Designing a minibinder against an ASCH domain-containing protein

The target, an ASCH domain-containing protein from Bacilli: MPFISKDRDLKEWLEEVELSKSKLVPKRNMQRTKEGLVAGDVILMWRVNFGTFTTESIKPGMYPKYFEYSYGIDAPNNLEILIKEGYIKIDSIKDSLQHTTITNLKKFLKDNKVVGISKMKKEDVYTYIKDNFSEDELSKYIKVLGYSLTEKGKNTLSNNSDIIDKHPKKKF

The starting binder, a helical chain of 80 residues: QSYMSDEEIEKFMQKFLNKLKRGDFDDIEIARSSYEIVKVLAAVLKQKNGGLSKKAKKLVKEAEKAYKAFVKKKKAKEAQ

Co-folded model of the target and the binder:
């Protein structure tokens, strides 16, 4: 069934529906795969596989409109289900440091009385944090986590390449 | 969210219901999409208001009836 979240511009969505001649969510995107997933679930896994999808990316208004307009899914809810069913995992803070700016990581180190920060390159900052702080200590300061595919998720993405091939792609 | 009033949303529901009643579609999938859009707009109203007005409930029921009538007519024509 088509879905639209309350955070979307309903008027804009209706204009898109009018332009598509009332054909917003194709029937193929409502059908179940062999694994019992819909196309939108596969596209979520495809986005996660880029290595740039984070806990910020899935916030209301931050994820692509096509999850709703073309695939008819509630992307935050579907992501939660994919995690519970073992397709996607939340990365640890130490495996998520690339999603926080080097400036903010250095600010964190300064606030924690670390010296010699100005001499640290990116890799020095990552290594220092990984070696000197626990996940629990970091959780108070670093909130942005990445998502990654499990082996099950990678296999499922590979098995459903036809869905990915039909998805419109940015050329940049 | 967009600044659409309940009345504006209901006007769009009526618009898609009218398209469905006219039945000017060659493609059953377009008819289905029109019916699904009425249901999506009703879901927006239900989430917004904690329920549906009598008018919105009627629009959904009429859309279902119109869709089923379209499907029945289309199947009968294809069986000839």
């Amino acid at each position: 069934m088509p879905f639209i979240s309350k955070d979307r511009d309903l008027k804009e969505w209706l204009e898109e529906v009018e332009l598509s001649k009332s054909k917003l969510v194709p029937k193929r995107n409502m059908q179940r795969t062999k694994e019992g997933l819909v196309a939108g679930d596969v596209i979520l896994m495809w986005r996660v596989n880029f290595g740039t999808f984070t806990t910020e990316s899935i916030k209301p208004g931050m994820y692509p409109k096509y999850f709703e307009y073309s695939y008819g899914i509630d992307a935050p809810n579907n992501l939660e289900i994919l995690i519970k069913e073992g397709y996607i995992k939340i990365d640890s803070i130490k495996d998520s440091l690339q999603h926080t700016t080097i400036t903010n990581l250095k600010k964190f180190l300064k606030d924690n009385k670390v010296v010699g920060i100005s001499k640290m390159k990116k890799e020095d900052v990552y290594t220092y944090i990984k070696d000197n702080f626990s996940e629990d200590e970091l959780s108070k300061y670093i909130k942005v986590l990445g998502y990654s595919l499990t082996e099950k998720g990678k296999n499922t993405l590979s098995n459903n390449s036809d869905i990915i091939d039909k998805h419109p792609k940015k050329k940049f | 969210q967009s600044y659409m009033s309940d009345e504006e949303i209901e006007k769009f529901m009526q618009k898609f219901l009218n398209k469905l009643k006219r039945g000017d579609f060659d493609d059953i999938e377009i008819a289905r999409s029109s019916y699904e859009i009425v249901k999506v707009l009703a879901a927006v109203l239900k989430q917004k208001n904690g329920g549906l007005s009598k008018k919105a409930k009627k629009l959904v029921k009429e859309a279902e009836k119109a869709y089923k009538a379209f499907v029945k007519k289309k199947k009968a024509k294809e069986a000839q």

The site lies near the target's N-terminus. It comprises an opening loop (M1, P2, I4, K6, D9), a helical stretch (L10, K11, W13, L14, V17, E18), a second loop (S22 to P26), and helical K27 and M30. Every structure and binding outcome here comes from computation, and none has been measured. Each variant is built on and compared with the best design so far, called the parent sequence. Swapped residues are always the binder's.

1. We begin with Q1->E at the N-terminus and K39->L and L41->S in helix 2. The starting binder has no reliable placement on the target, so the old residues have no known partners. The thing to know about these swaps is that they weaken the predicted interaction. The variant is not reliably placed either, so contacts offer no explanation, and the parent sequence stays.

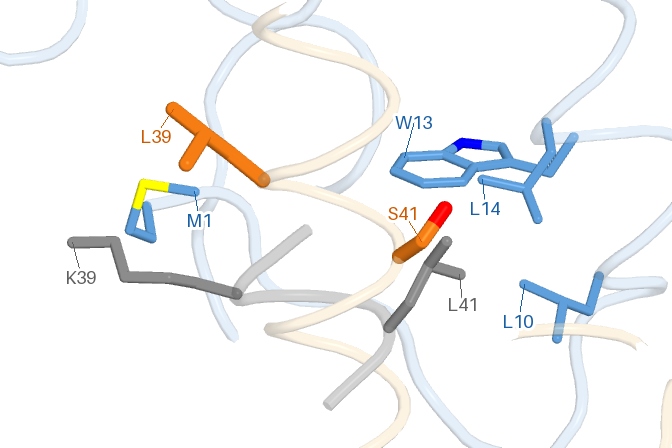
L41->S and K39->L with target M1, L10, W13 and L14, showing old side chains in gray, new ones in orange and target residues in blue. Here and below, any dashes link polar atoms that lie close in one sampled model; the description keeps to bonds found in a majority of the models.

2. This variant combines I9->R in helix 1 with Q47->W in helix 2, again with no established contacts. Versus the parent sequence, it is predicted to be the weaker binder. Its position on the target remains uncertain, and the cause cannot be traced to either swap. Both are dropped.

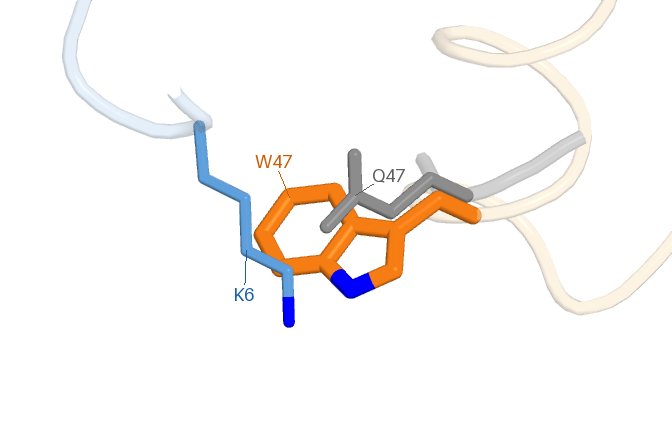
Q47->W with target K6.

3. Next come K19->E in helix 1 and E36->L and V40->L in helix 2, whose old side chains have no assignable partners. Carrying these, the binder is greatly improved in predicted binding, and it becomes the parent sequence. It now has a definite pose: L36 rests against target M1 and P2, and L40 against target P2, I4 and W13. The leucines, one helical turn apart, plausibly form a nonpolar ridge that suits this greasy patch. E19 lands near the like charge of target E18, which looks unhelpful, but no swap is tested alone.

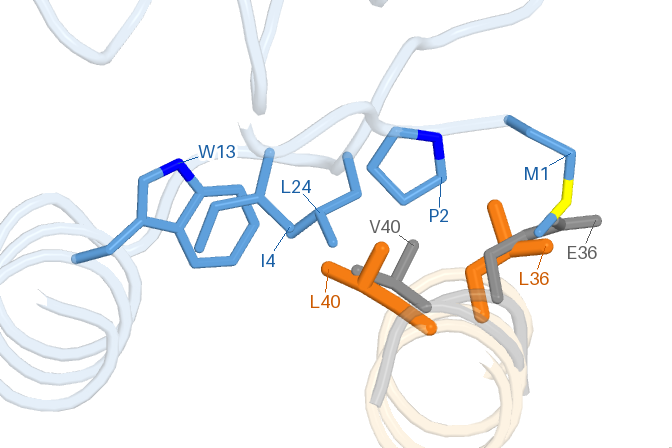
V40->L and E36->L with target M1, P2, I4, W13 and L24.

4. Consider M4->Y in the N-terminal loop, with F12->L and K15->R in helix 1. M4 lies against target L10, K11 and L14, F12 touches L14, and K15 forms a salt bridge with E18. The variant is likely, by prediction, to be far looser than its parent and is discarded. It has no dependable pose. A rigid ring may fit poorly where flexible methionine sat, and leucine may cover L14 less well, but the effects cannot be separated.

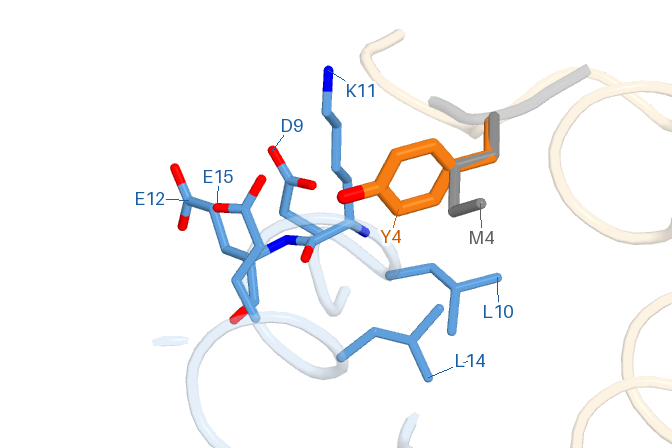
M4->Y, laid onto the parent's pose, with target D9, L10, K11, E12, L14 and E15.

5. F16->Y adds a hydroxyl to a helix 1 ring that leans against target E18. This swap is expected to strengthen the complex greatly, and it is carried forward. Y16 makes a hydrogen bond to E18. The likely reason for the gain is that a carboxylate is better served by a hydrogen-bond donor than by a bare nonpolar ring.

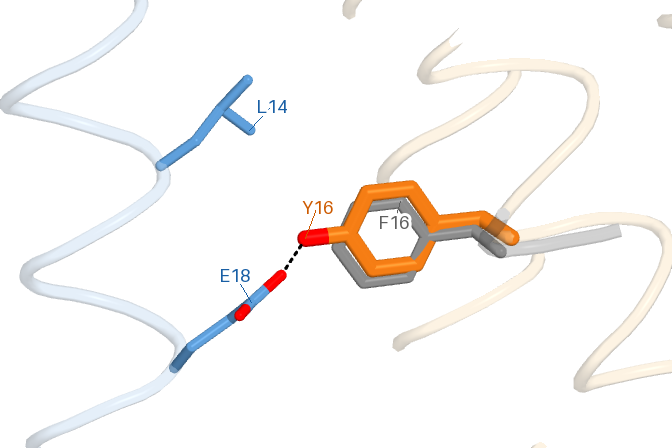
F16->Y with target L14 and E18.

6. Take I9->L in helix 1 with I37->R and Q47->S in helix 2. I9 contacts target L10, I37 contacts L24, and Q47 only grazes K6. This variant is predicted to bind much more loosely, and the parent stands. The model no longer settles on a pose. Arginine is a reasonable suspect, since it brings charge to a nonpolar contact, though the other swaps may contribute.

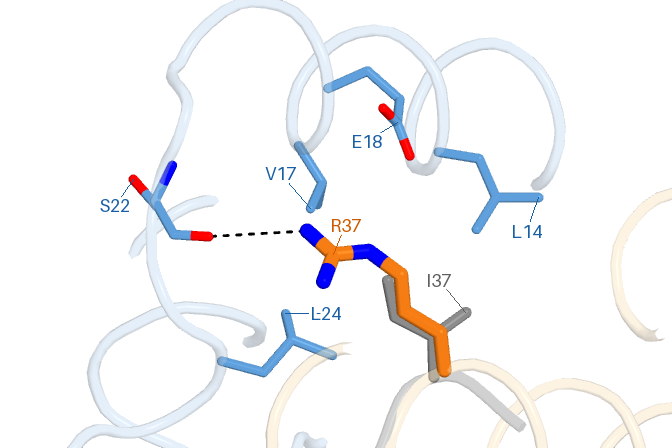
I37->R with target L14, V17, E18, S22 and L24.

7. F12->R and Y16->F alter two helix 1 rings, the first touching target L14 and the second hydrogen-bonded to E18. Together they weaken the predicted interaction and are not kept. R12 still reaches L14 and adds a salt bridge to E18, while F16 hardly meets E18. Given variant 5, losing the hydroxyl probably costs something that the new salt bridge does not repay.

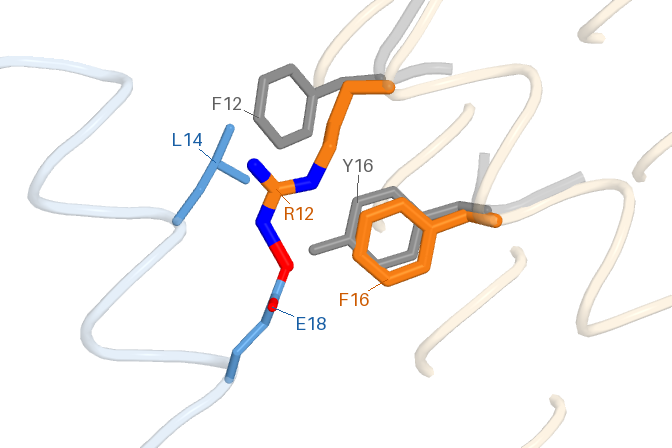
F12->R and Y16->F with target L14 and E18.

8. R32->K changes a helix 2 residue that hydrogen-bonds to the backbone of target L24 and V25. Against the parent sequence, this is predicted to be a far weaker binder, so arginine stays. K32 finds no lasting partner, and binder L36 loses its contact with target L24. With the charge unchanged, what probably matters is arginine's longer reach and its flat guanidinium group, which can donate to several backbone carbonyls at once.

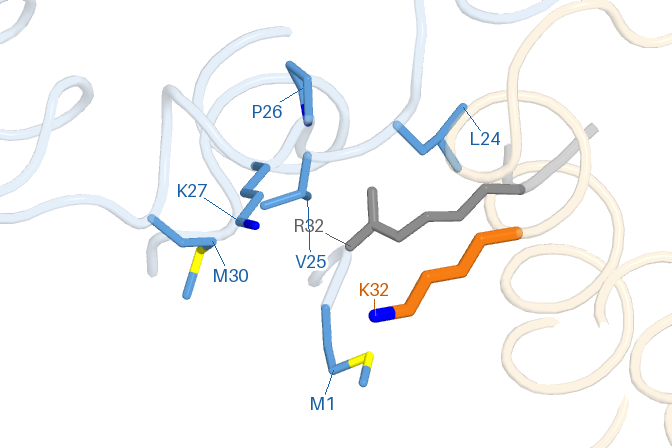
R32->K with target M1, L24, V25, P26, K27 and M30.

9. One residue along is S33->V. The serine sits against target L24 and hydrogen-bonds to its backbone. With valine, the binder is severely impaired in predicted binding, and the swap is rejected. No reliable pose survives. Valine has no hydroxyl, and its branched side chain probably crowds a spot where helix 2 comes close to the target's loop.

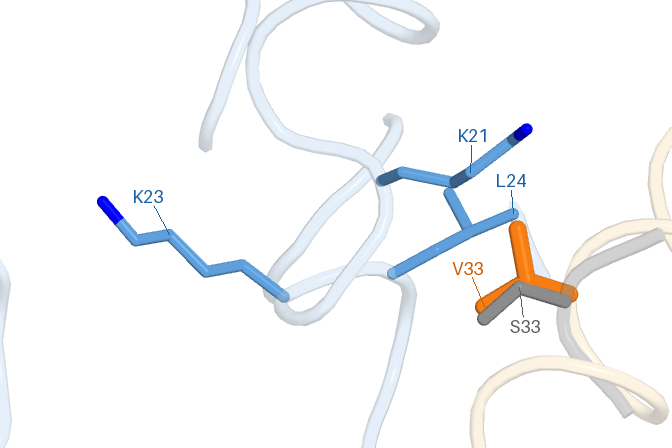
S33->V with target K21, K23 and L24.

10. Now take I37->L in helix 2 and A69->E in helix 3. I37 touches target L24, while A69 has no regular partner. The model rates this variant tighter than the parent, and both swaps are carried forward. L37 reaches target V17 as well as L24, and binder Q47 settles against target K6. E69 stays out of contact. Leucine's shape probably fills the nonpolar space better, although the pair is never separated.

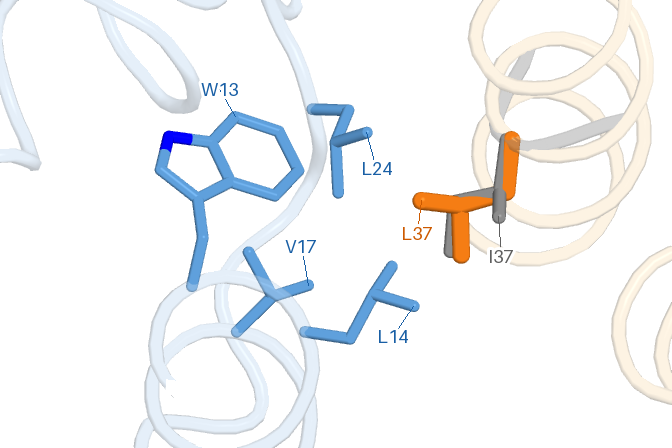
I37->L with target W13, L14, V17 and L24.

11. E29->R reverses a charge in helix 2, where E29 lies against target K23 and P26 and hydrogen-bonds to the backbone of K27. Expect a weaker complex, according to the model; E29 is retained. R29 keeps only the K23 contact and sits near the positive charges of target K23 and R28. Binder D27 and I30 also lose their hold on K23. Repulsion probably unsettles this whole edge of the interface.

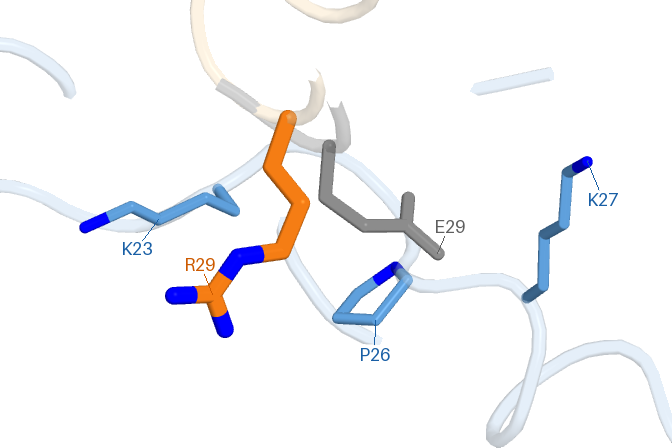
E29->R with target K23, P26 and K27.

12. F12->Y adds a hydroxyl to the helix 1 ring that covers target L14. The variant is predicted to bind about as well as the parent, which stays. Y12 keeps the L14 contact. Unlike at position 16, the hydroxyl finds no partner, so the ring seems to do the work.

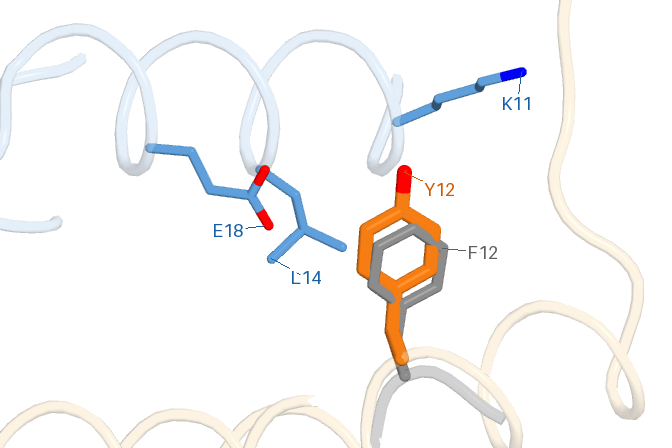
F12->Y with target K11, L14 and E18.

13. Here F12->Y is joined by D24->K in a loop and K74->F in helix 3. Of the old residues, only F12 has a steady partner, target L14. The set leaves the predicted interaction essentially alone and is not adopted. Y12 still meets L14, while K24 and F74 engage nothing, which probably explains the tolerance. Binder Q47 slips off target K6 at no evident cost.

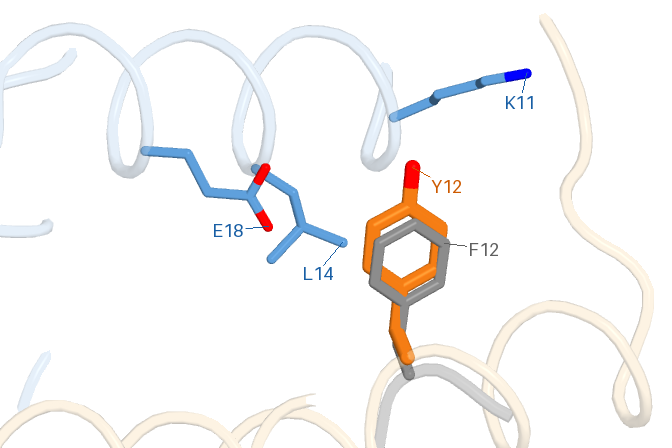
F12->Y, as part of variant 13, with target K11, L14 and E18.

14. Q1->S and K75->E sit near opposite ends of the binder. Q1 just brushes target D9, and helix 3's K75 has no stable contact. In the model this is about as good a binder as the parent, which is retained. Neither new residue holds the target, and binder Q47 again leaves target K6. Both positions appear peripheral.

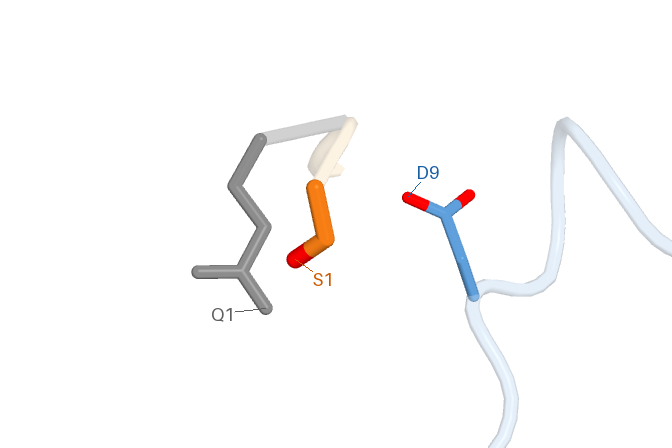
Q1->S with target D9.

15. This variant has K15->Y in helix 1, with K39->I and L40->W in helix 2. K15 pairs with target E18, K39 touches M1, and L40 nestles among P2, I4 and W13. Carrying these swaps, the binder is badly impaired in predicted binding, and they are dropped. Its placement becomes uncertain. Tyrosine cannot form the salt bridge, and tryptophan may overfill the space leucine occupied, but no single cause is established.

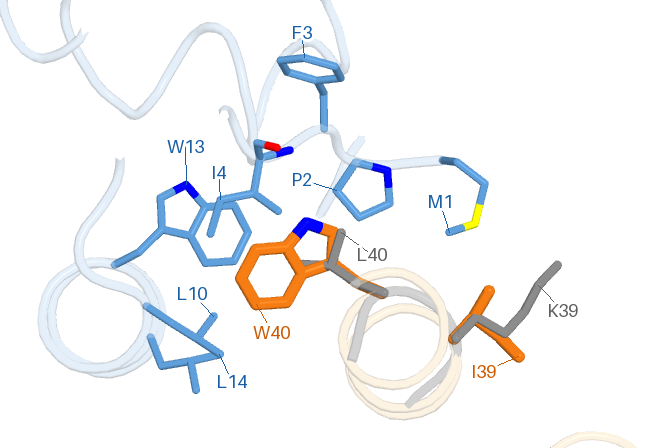
L40->W and K39->I, laid onto the parent's pose, with target M1, P2, F3, I4, L10, W13 and L14.

16. K39->L now appears alone, replacing the helix 2 lysine that lies along target M1. The computed result is roughly on par with the parent, which stands. L39 keeps the M1 contact, while binder Q47 loses target K6. Lysine's hydrocarbon stem apparently serves M1 as well as leucine does.

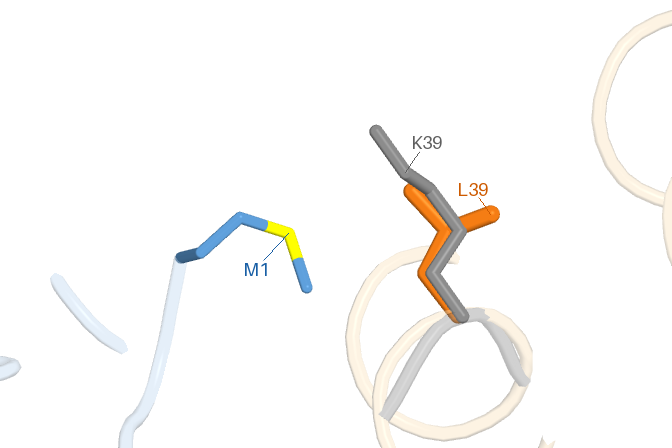
K39->L with target M1.

17. F12->Y and K39->L are combined, at residues touching target L14 and M1 respectively. The pair is expected to leave the complex about unchanged and is not adopted. Both contacts persist, and binder E8 gains a salt bridge with target K11. That bridge brings no clear benefit, perhaps because exposed charges are already well served by water.

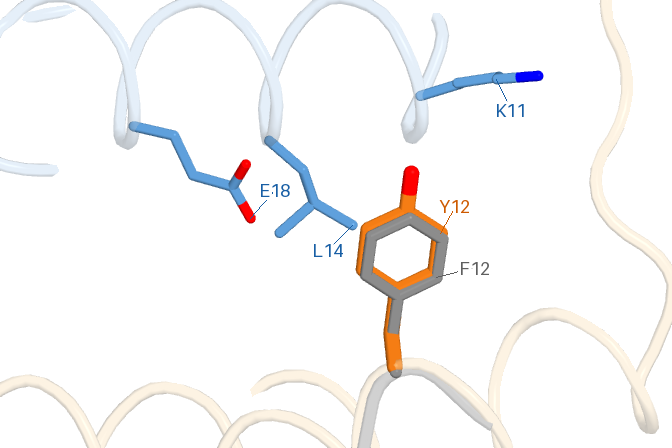
F12->Y, as part of variant 17, with target K11, L14 and E18.

The best design overall is variant 10, which carries F16->Y, K19->E, E36->L, I37->L, V40->L and A69->E. It has a confidently modelled interface and far better predicted binding than the start.

Its sequence: QSYMSDEEIEKFMQKYLNELKRGDFDDIEIARSSYLLVKLLAAVLKQKNGGLSKKAKKLVKEAEKAYKEFVKKKKAKEAQ

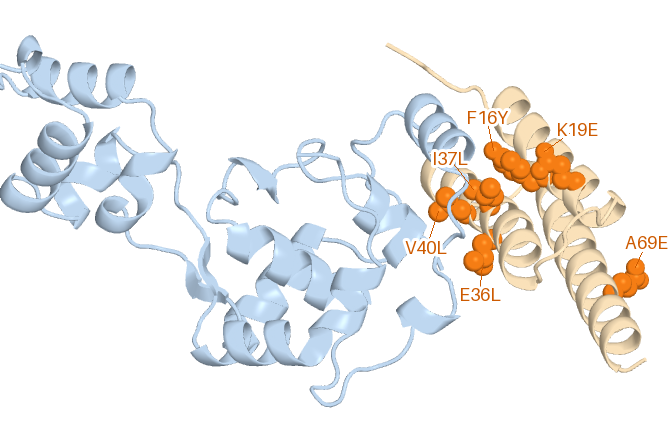
The whole final complex, with the target pale blue, the binder pale orange, and side chains that differ from the start as orange spheres.

What does this target want? The predictions favor a nonpolar core, with binder leucines at 36, 37, 40 and 41 covering target P2, I4, L10, W13, L14, V17 and L24. Binder M4, I9 and F12 extend that cover around target L10 and L14. Position 12 accepts phenylalanine or tyrosine, and position 39 lysine or leucine.

Around the core, the predictions favor specific polar groups. Target E18 is best met by tyrosine at binder 16, with K15 supplying a salt bridge. The backbone of target L24 and V25 calls for arginine at binder 32 and a small hydroxyl-bearing serine at 33. The basic edge around target K23 suits the acidic binder residues D27 and E29.

They argue against lysine at binder 32, valine at 33 and positive charge at 29. Arginine at 37 and large rings at 4 or 40 are also suspect, though each is tried only alongside other swaps. The swaps at binder 1, 24, 74 and 75 in variants 13 and 14 make little predicted difference.